Q: The target is a type II toxin-antitoxin system VapC family toxin from Sphingomonas.

Target sequence: MILLDTNVVVWAGLDDPRLGGSARRLIDHAAGGQGLGMASITPWEMAMLVSKNRLTLGRPVVDWVRAFLARPGVEFVPLTPEIGMDAGSLPSTIHGDPSDRIIIATSRALGCPVLTGDGLILRYAQAGLLSAIDARR

Starting minibinder: QEEEQAERLWDFIEELLEKMEEDGPKDDIRELEPDLLQMADAAYAMDKDRERYERFRERVERAIQ

Co-folded model of the target and the binder:
Amino acid sequence: MILLDTNVVVWAGLDDPRLGGSARRLIDHAAGGQGLGMASITPWEMAMLVSKNRLTLGRPVVDWVRAFLARPGVEFVPLTPEIGMDAGSLPSTIHGDPSDRIIIATSRALGCPVLTGDGLILRYAQAGLLSAIDARR
Amino acid sequence: QEEEQAERLWDFIEELLEKMEEDGPKDDIRELEPDLLQMADAAYAMDKDRERYERFRERVERAIQ
Repeated sequence: MILLDTNVVVWAGLDDPRLGGSARRLIDHAAGGQGLGMASITPWEMAMLVSKNRLTLGRPVVDWVRAFLARPGVEFVPLTPEIGMDAGSLPSTIHGDPSDRIIIATSRALGCPVLTGDGLILRYAQAGLLSAIDARR
Repeated sequence: QEEEQAERLWDFIEELLEKMEEDGPKDDIRELEPDLLQMADAAYAMDKDRERYERFRERVERAIQ
């Protein structure tokens, strides 16, 4: 499985050009193979961004998320107590953003890479905390 | 626990490469080579399995030739 961060879910669902060509090929291969993951924090982030007029989907966020989860190879990854506790216990070198901590902890629990455009997550991956792939490539 | 994370990551990238070798054009493997190697580097950092790491790098190199 490859775990998609929230921006990648949005870019893939909207066919946004910010999603790079290499990332699109990786998504297609993973969707036909071991799958794509949507973390539990992503529906919350999208709903919050829509409510603040920072994200426009052209349809209700509930319907949009359900449609994305119905795409071939897409699985919802729930927040377990273990993931929540790992996210809260990450080293102090990890910034305090709860959504990023939950993405990191979910990746660690599943032993799967994160596809992300977030420069901080990519730098943590270079430091060996998780596996992450640049979604803009 | 890191060894379990590494095993899952190895399983993902080894199966991903195997499927691309079977069904995909070599251009996809060439395009994803940096990403495959970056994931292998992460798995190696977790389990220090140099033989598996070197074998995987050689497999990627052969697949793109």

A: All structures and binding effects here are model predictions, not experimental findings.

Q: Are R8K and K19R expected to increase the binder's affinity for the target?

A: Yes, an increase is expected. In the binder's first helix, K8 gives up arginine's hydrogen bond to the backbone of target A109. Position 19, which only grazed target G33, now rests against G32 and G33 and hydrogen-bonds to the G32 backbone. Arginine's reach there may outweigh the loss, though this round doesn't separate the replacements. Both enter the working design.

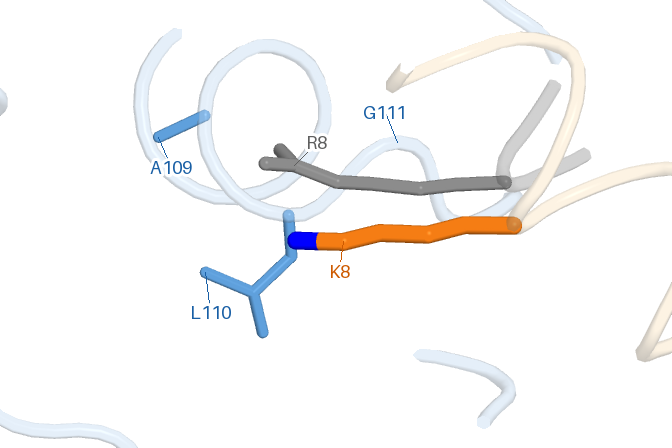
R8K beside target A109, L110 and G111, with the old side chain gray, the new one orange and target residues blue. Each close-up shows one of several predicted models, with close polar atoms joined by dashes; the text counts only contacts that most of the models share.

Q: Would L32F, A42Y and A45Q, in the second helix, likely compromise the binder's hold?

A: Yes, they likely would, so none is kept. The larger F32 stays against target S22 and L26 but trades R25 for I133 and R137. Y42 adds target L130, while Q45 makes no lasting contact. Binder L9 loses target P113, and binder Q38 loses its hydrogen bond to target A132, suggesting that the added bulk shifts the fit.

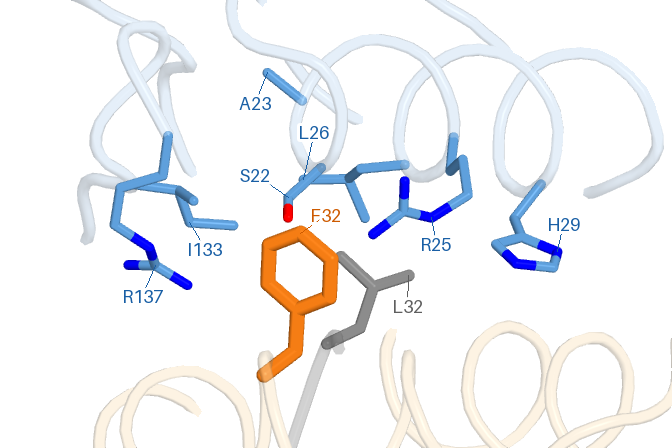
L32F among target S22, R25, L26, I133 and R137.

Q: Before I put just L32F and A42Y on the order sheet, tell me: do they hurt binding?

A: Yes, predicted binding suffers, and the pair is dropped. The same contacts come and go without A45Q, so that replacement is unlikely to explain the previous loss.

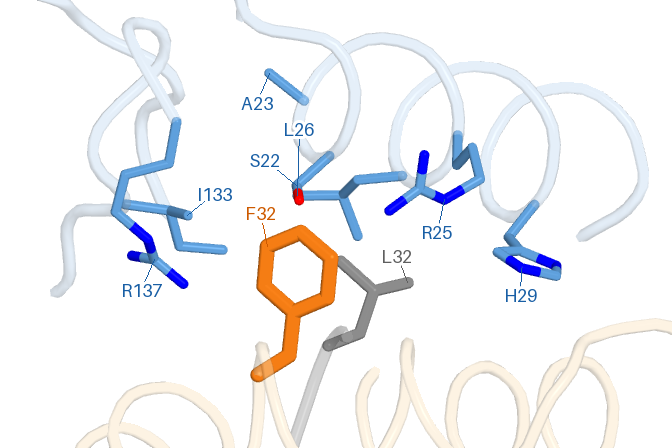
L32F with target S22, L26, I133 and R137.

Q: Are L32F, Q38E and A42Y expected to increase affinity?

A: No; a decrease is expected, and the working design stands. Binder Q38 hydrogen-bonds to the backbone of target A132 and lies against I133, whereas E38 only brushes A132. Glutamate cannot donate a hydrogen bond as glutamine can, but the two aromatic replacements already fare worse without it.

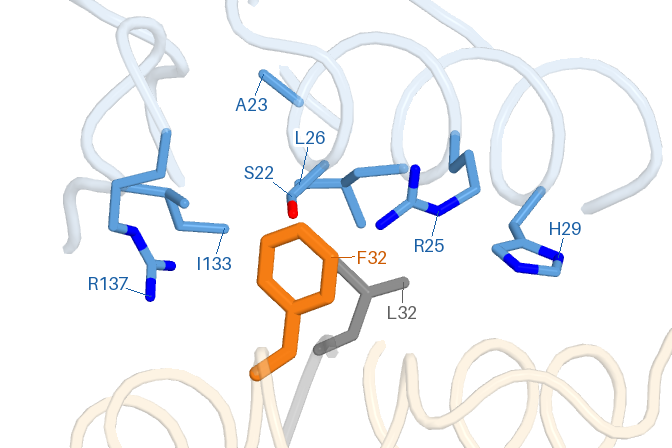
L32F near target S22, L26 and R137.

Q: Would L32F with M39V likely compromise the hold?

A: Yes, likely severely, so both are set aside. F32 keeps leucine's target partners and adds H29, while V39 touches target P113 and I133 as methionine did. Binder L9 slides off target P113, and binder F12 loses target A30. These changes don't readily explain so large a drop.

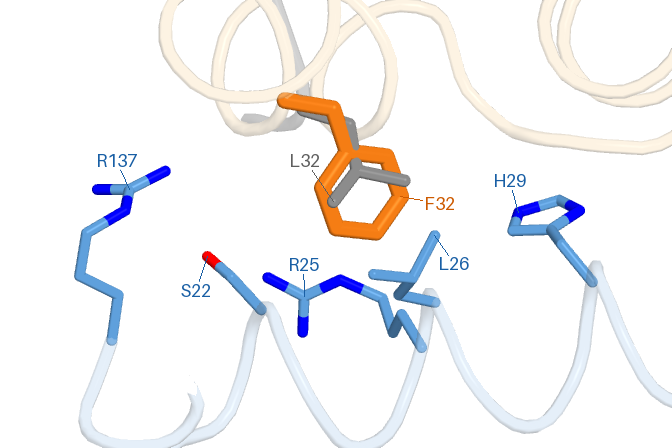
L32F alongside target S22, R25, L26 and H29.

Q: Before I order E15S and D35Y, do they hurt binding?

A: Yes, modelled binding suffers greatly, and neither stays. S15 still hydrogen-bonds to target Q34. In the second helix, Y35 touches more of the target than aspartate did, but forfeits the salt bridge to target R137. Extra packing may be a poor substitute for that charge pair, although E15S could share the blame.

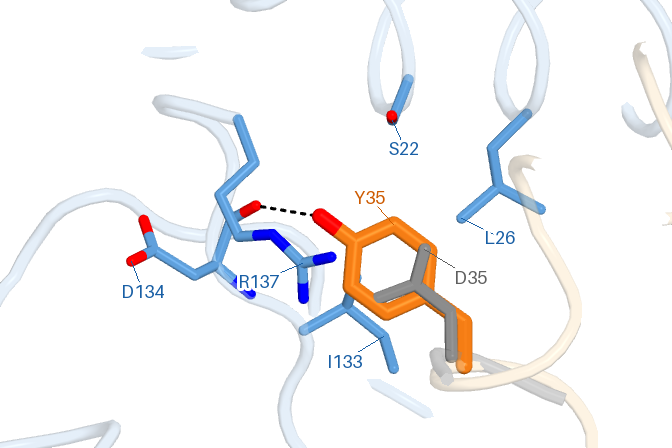
D35Y among target S22, L26, I133, D134 and R137.

Q: Are K8I, F12Y and D27E expected to raise affinity?

A: No; a large decrease is expected, and all are discarded. The variant cannot be placed reliably, so its contacts are unknown. Binder K8 and D27 only skim the target, but F12 nestles among target M1, I2, A30, Q34 and P113. A tyrosine hydroxyl might be unwelcome in that mostly nonpolar patch.

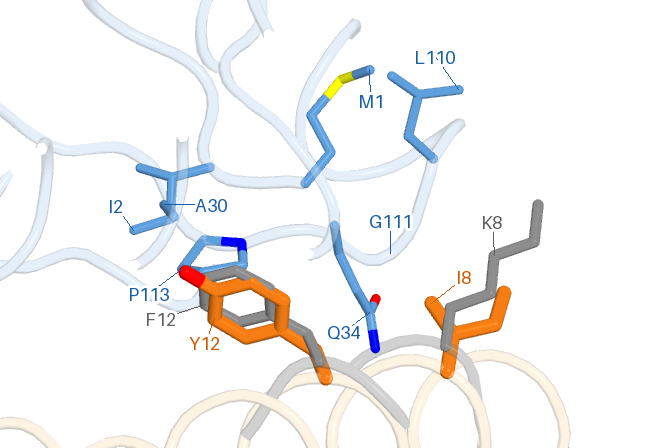
F12Y and K8I with target M1, I2, A30, Q34, G111 and P113.

Q: Would K8E, L16Y and L32M likely loosen the hold?

A: Yes, probably by a lot, so the working design is unchanged. E8 hydrogen-bonds to the backbone of target M1, position 16 moves from target H29 to L26, and position 32 leaves target S22, R25 and L26 for I133. Binder F12 also loses target M1 and A30, suggesting that the whole binder sits differently.

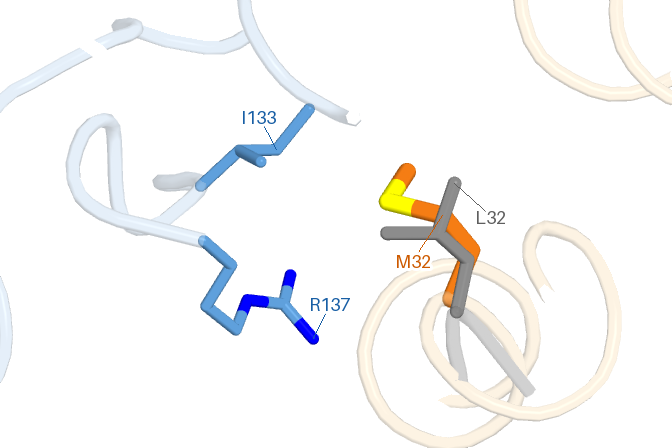
L32M near target I133 and R137, with the old binder overlaid on the new pose.

Q: Before A42Y and M46R go on the order sheet, do they hurt binding?

A: No, they are actually predicted to help, and both join the working design. Binder A42 touched only target S131; tyrosine also reaches L130. Position 46, previously without a stable partner, now hydrogen-bonds to the backbone of target G128. The longer side chains plausibly extend the interface onto this target loop, though neither can take sole credit.

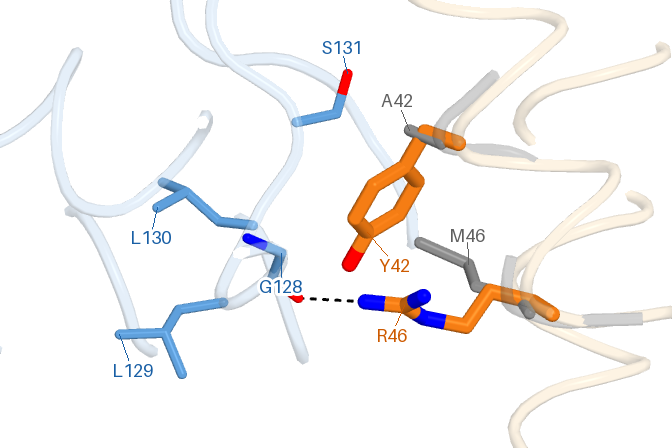
A42Y and M46R beside target G128, L129, L130 and S131.

Q: Are K8R and L32F expected to increase affinity in this round?

A: No; a decrease is expected, so they are left out. R8, like the lysine, hardly engages the target. F32 again swaps target R25 for I133 and R137, while binder L9 loses target P113 and binder Q38 loses its bond to target A132. The ring seems hard to accommodate among these neighbors.

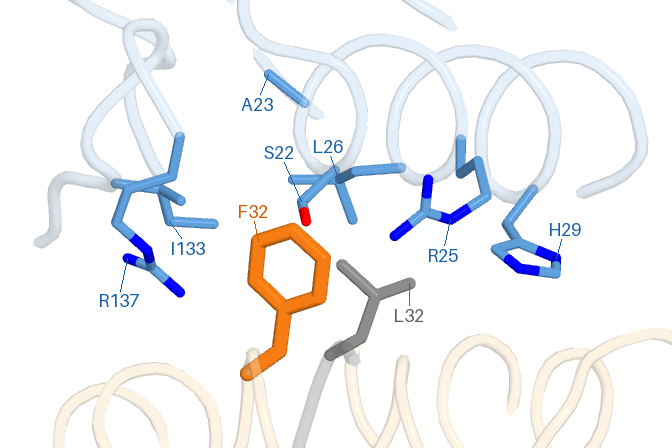
L32F amid target S22, R25, L26, I133 and R137.

Q: Would K8R, L32F and Q38E together likely compromise the hold?

A: Yes, likely badly, and none is adopted. R8 now hydrogen-bonds to the backbone of target A109 and L110, and F32 sits as in the previous round, but E38 has no lasting target contact. Only Q38E distinguishes the two rounds, so it appears to deepen the loss, perhaps because a carboxylate pairs poorly with backbone carbonyls.

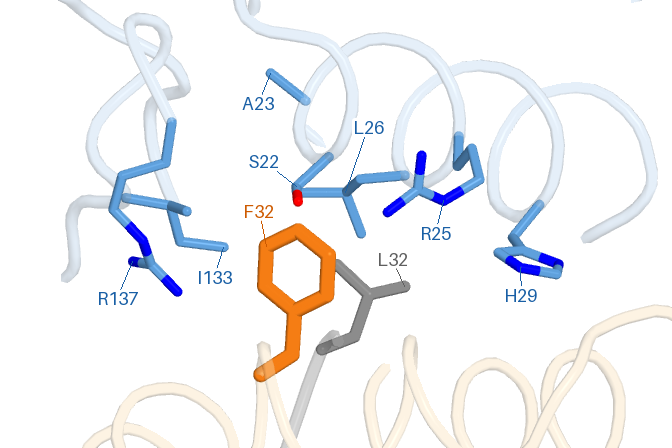
L32F with target S22, A23, L26, I133 and R137.

Q: Before I order only L32F and Q38E, do they hurt binding?

A: Yes, computed binding suffers heavily, and the working design stays. F32 again reaches target I133 and R137, and E38 again lacks the bond to target A132. The drop is large with either lysine or arginine at binder position 8.

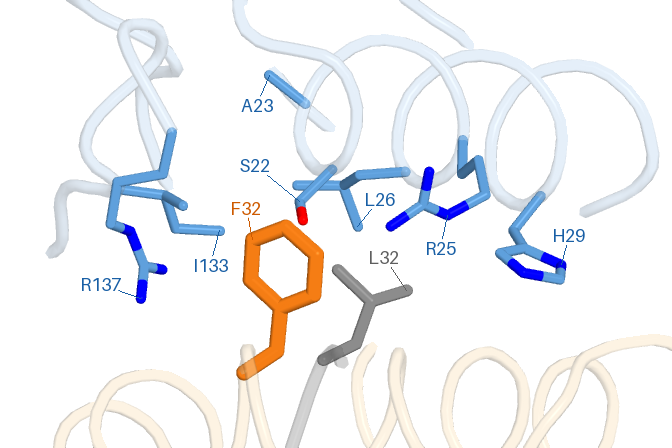
L32F beside target L26, I133 and R137.

Q: Are L32F and D49N expected to improve affinity?

A: No; a decrease is expected, and neither is retained. Position 49 lies in a binder loop and has no steady partner before or after. F32 makes its familiar trade, while binder L9 and F12 lose target P113 and A30 respectively, making the ring the likelier cause.

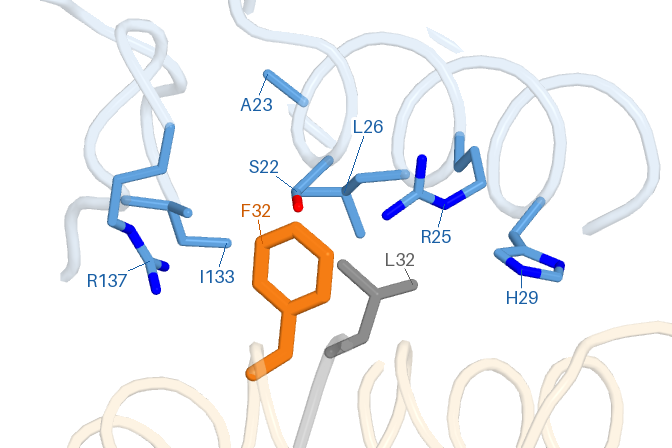
L32F near target S22, R25, L26, I133 and R137.

Q: Would L9Q, D11Y and L32H likely compromise the hold?

A: Yes, likely to a large degree, so all are rejected. Q9 exchanges leucine's packing against target P113 for a hydrogen bond to S131. Y11 loses the backbone hydrogen bond with target Q34, and H32 keeps target S22 and L26 but not R25. Making two interface leucines polar plausibly sacrifices hydrophobic burial.

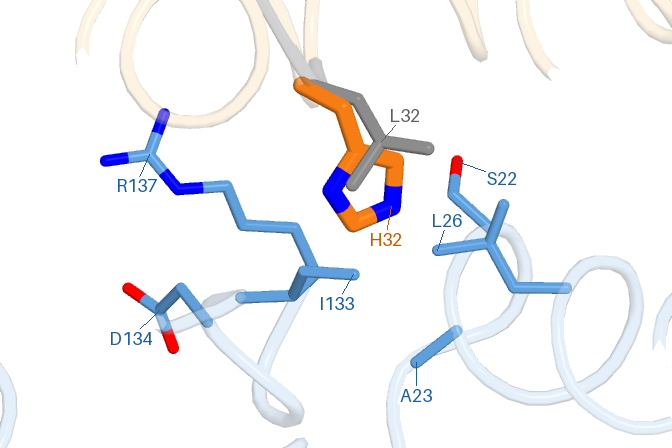
L32H near target S22, L26 and I133, with the old binder overlaid on the new pose.

Q: Before I put down L9F, D28K and D35S, tell me: do they hurt binding?

A: Yes, predicted binding suffers sharply, and none goes forward. No dependable pose emerges, so only the old contacts offer clues. Binder D28 and D35 form salt bridges with target R25 and R137 respectively; this round reverses one charge and removes the other. F9 might also crowd target P113.

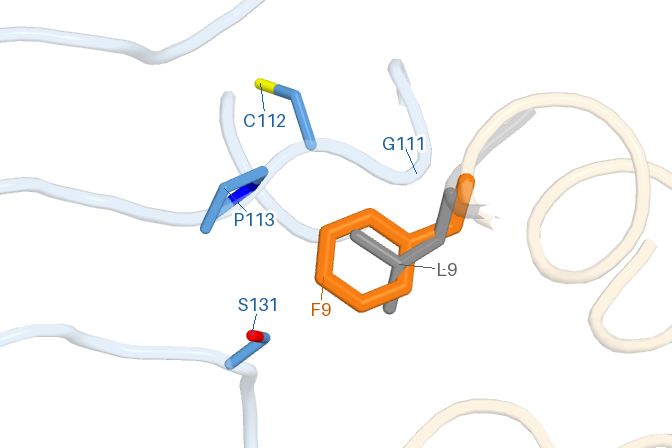
L9F near target G111, C112, P113 and S131, with the variant overlaid on the earlier design's pose.

Q: Are K8R, L32F and M39V expected to increase affinity?

A: Yes, an increase is expected, and all three enter the working design. R8 hydrogen-bonds to the backbone of target L110, which lysine only grazed. F32 leaves target R25 and spans S22, A23, L26, I133 and R137. Position 39 moves from target P113 and I133 to S131.

K8R and L32F without M39V fare worse on the same design, so valine tips the balance, perhaps by freeing room around target I133 for the ring. Yet L32F with M39V fares far worse when the binder lacks R8, Y42 and R46, so the benefit depends on the combination.

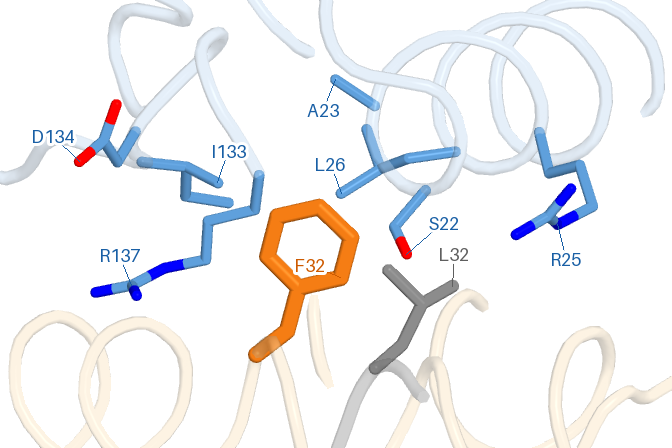
L32F among target S22, A23, L26, I133 and R137.

Q: Would R8T, E15I and L16F likely weaken the hold?

A: Yes, probably greatly, so they are not taken up. T8 touches target G111 but loses the bond to the L110 backbone. I15 lies against target Q34 without glutamate's hydrogen bond, and F16 meets target L26 as leucine did. Binder R19 also loses its bond to target G32. Shedding these polar anchors may unsettle the first helix.

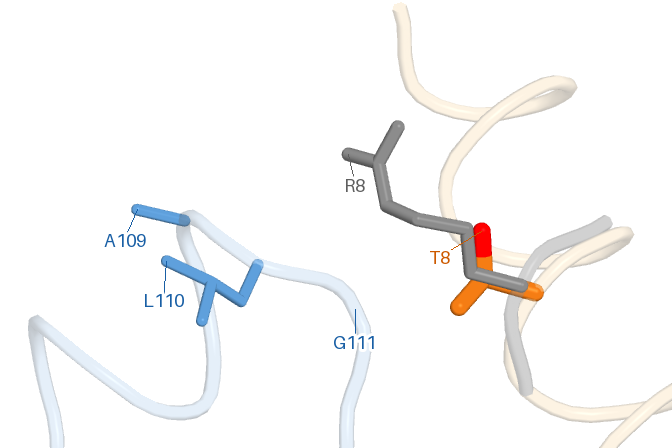
R8T beside target A109, L110 and G111.

Q: Which design comes out best overall?

A: The one carrying K19R, L32F, M39V, A42Y and M46R, with position 8 back to arginine. It is predicted to bind far better than the start, with a confidently modelled interface.

Its sequence: QEEEQAERLWDFIEELLERMEEDGPKDDIREFEPDLLQVADYAYARDKDRERYERFRERVERAIQ

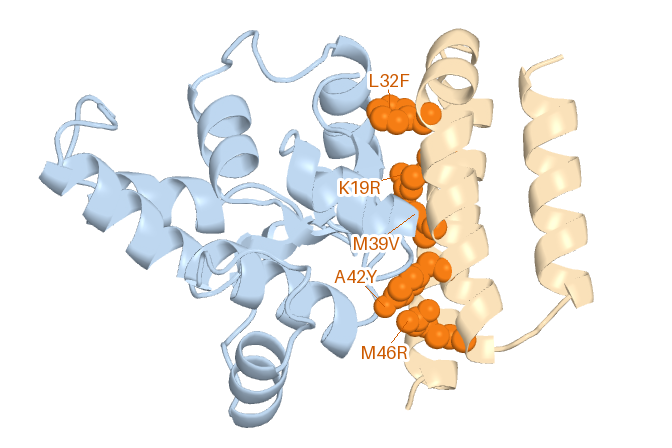
The whole final complex, with the target pale blue, the binder pale orange and side chains that differ from the start as orange spheres.

Q: What does this target want from a binder?

A: The predictions favor a nonpolar center: binder F12 against target M1, I2, A30 and P113, leucines at binder positions 9 and 16, and a hydrophobic residue at 32 against target L26. Phenylalanine beats leucine at 32 only alongside binder R8, V39, Y42 and R46.

Around that center, they favor acidic binder D28 and D35 facing target R25 and R137, and hydrogen-bond donors at binder 8, 19 and 38 reaching the target's backbone. Binder Y42, against target L130 and S131, is favored together with R46, although that arginine ends up near the like charge of target R108.

They disfavor glutamate at binder 38, and combinations that strip those aspartates, make the center polar or remove bonds to the target's backbone. Since every round changes several residues, most single-position preferences remain inferences.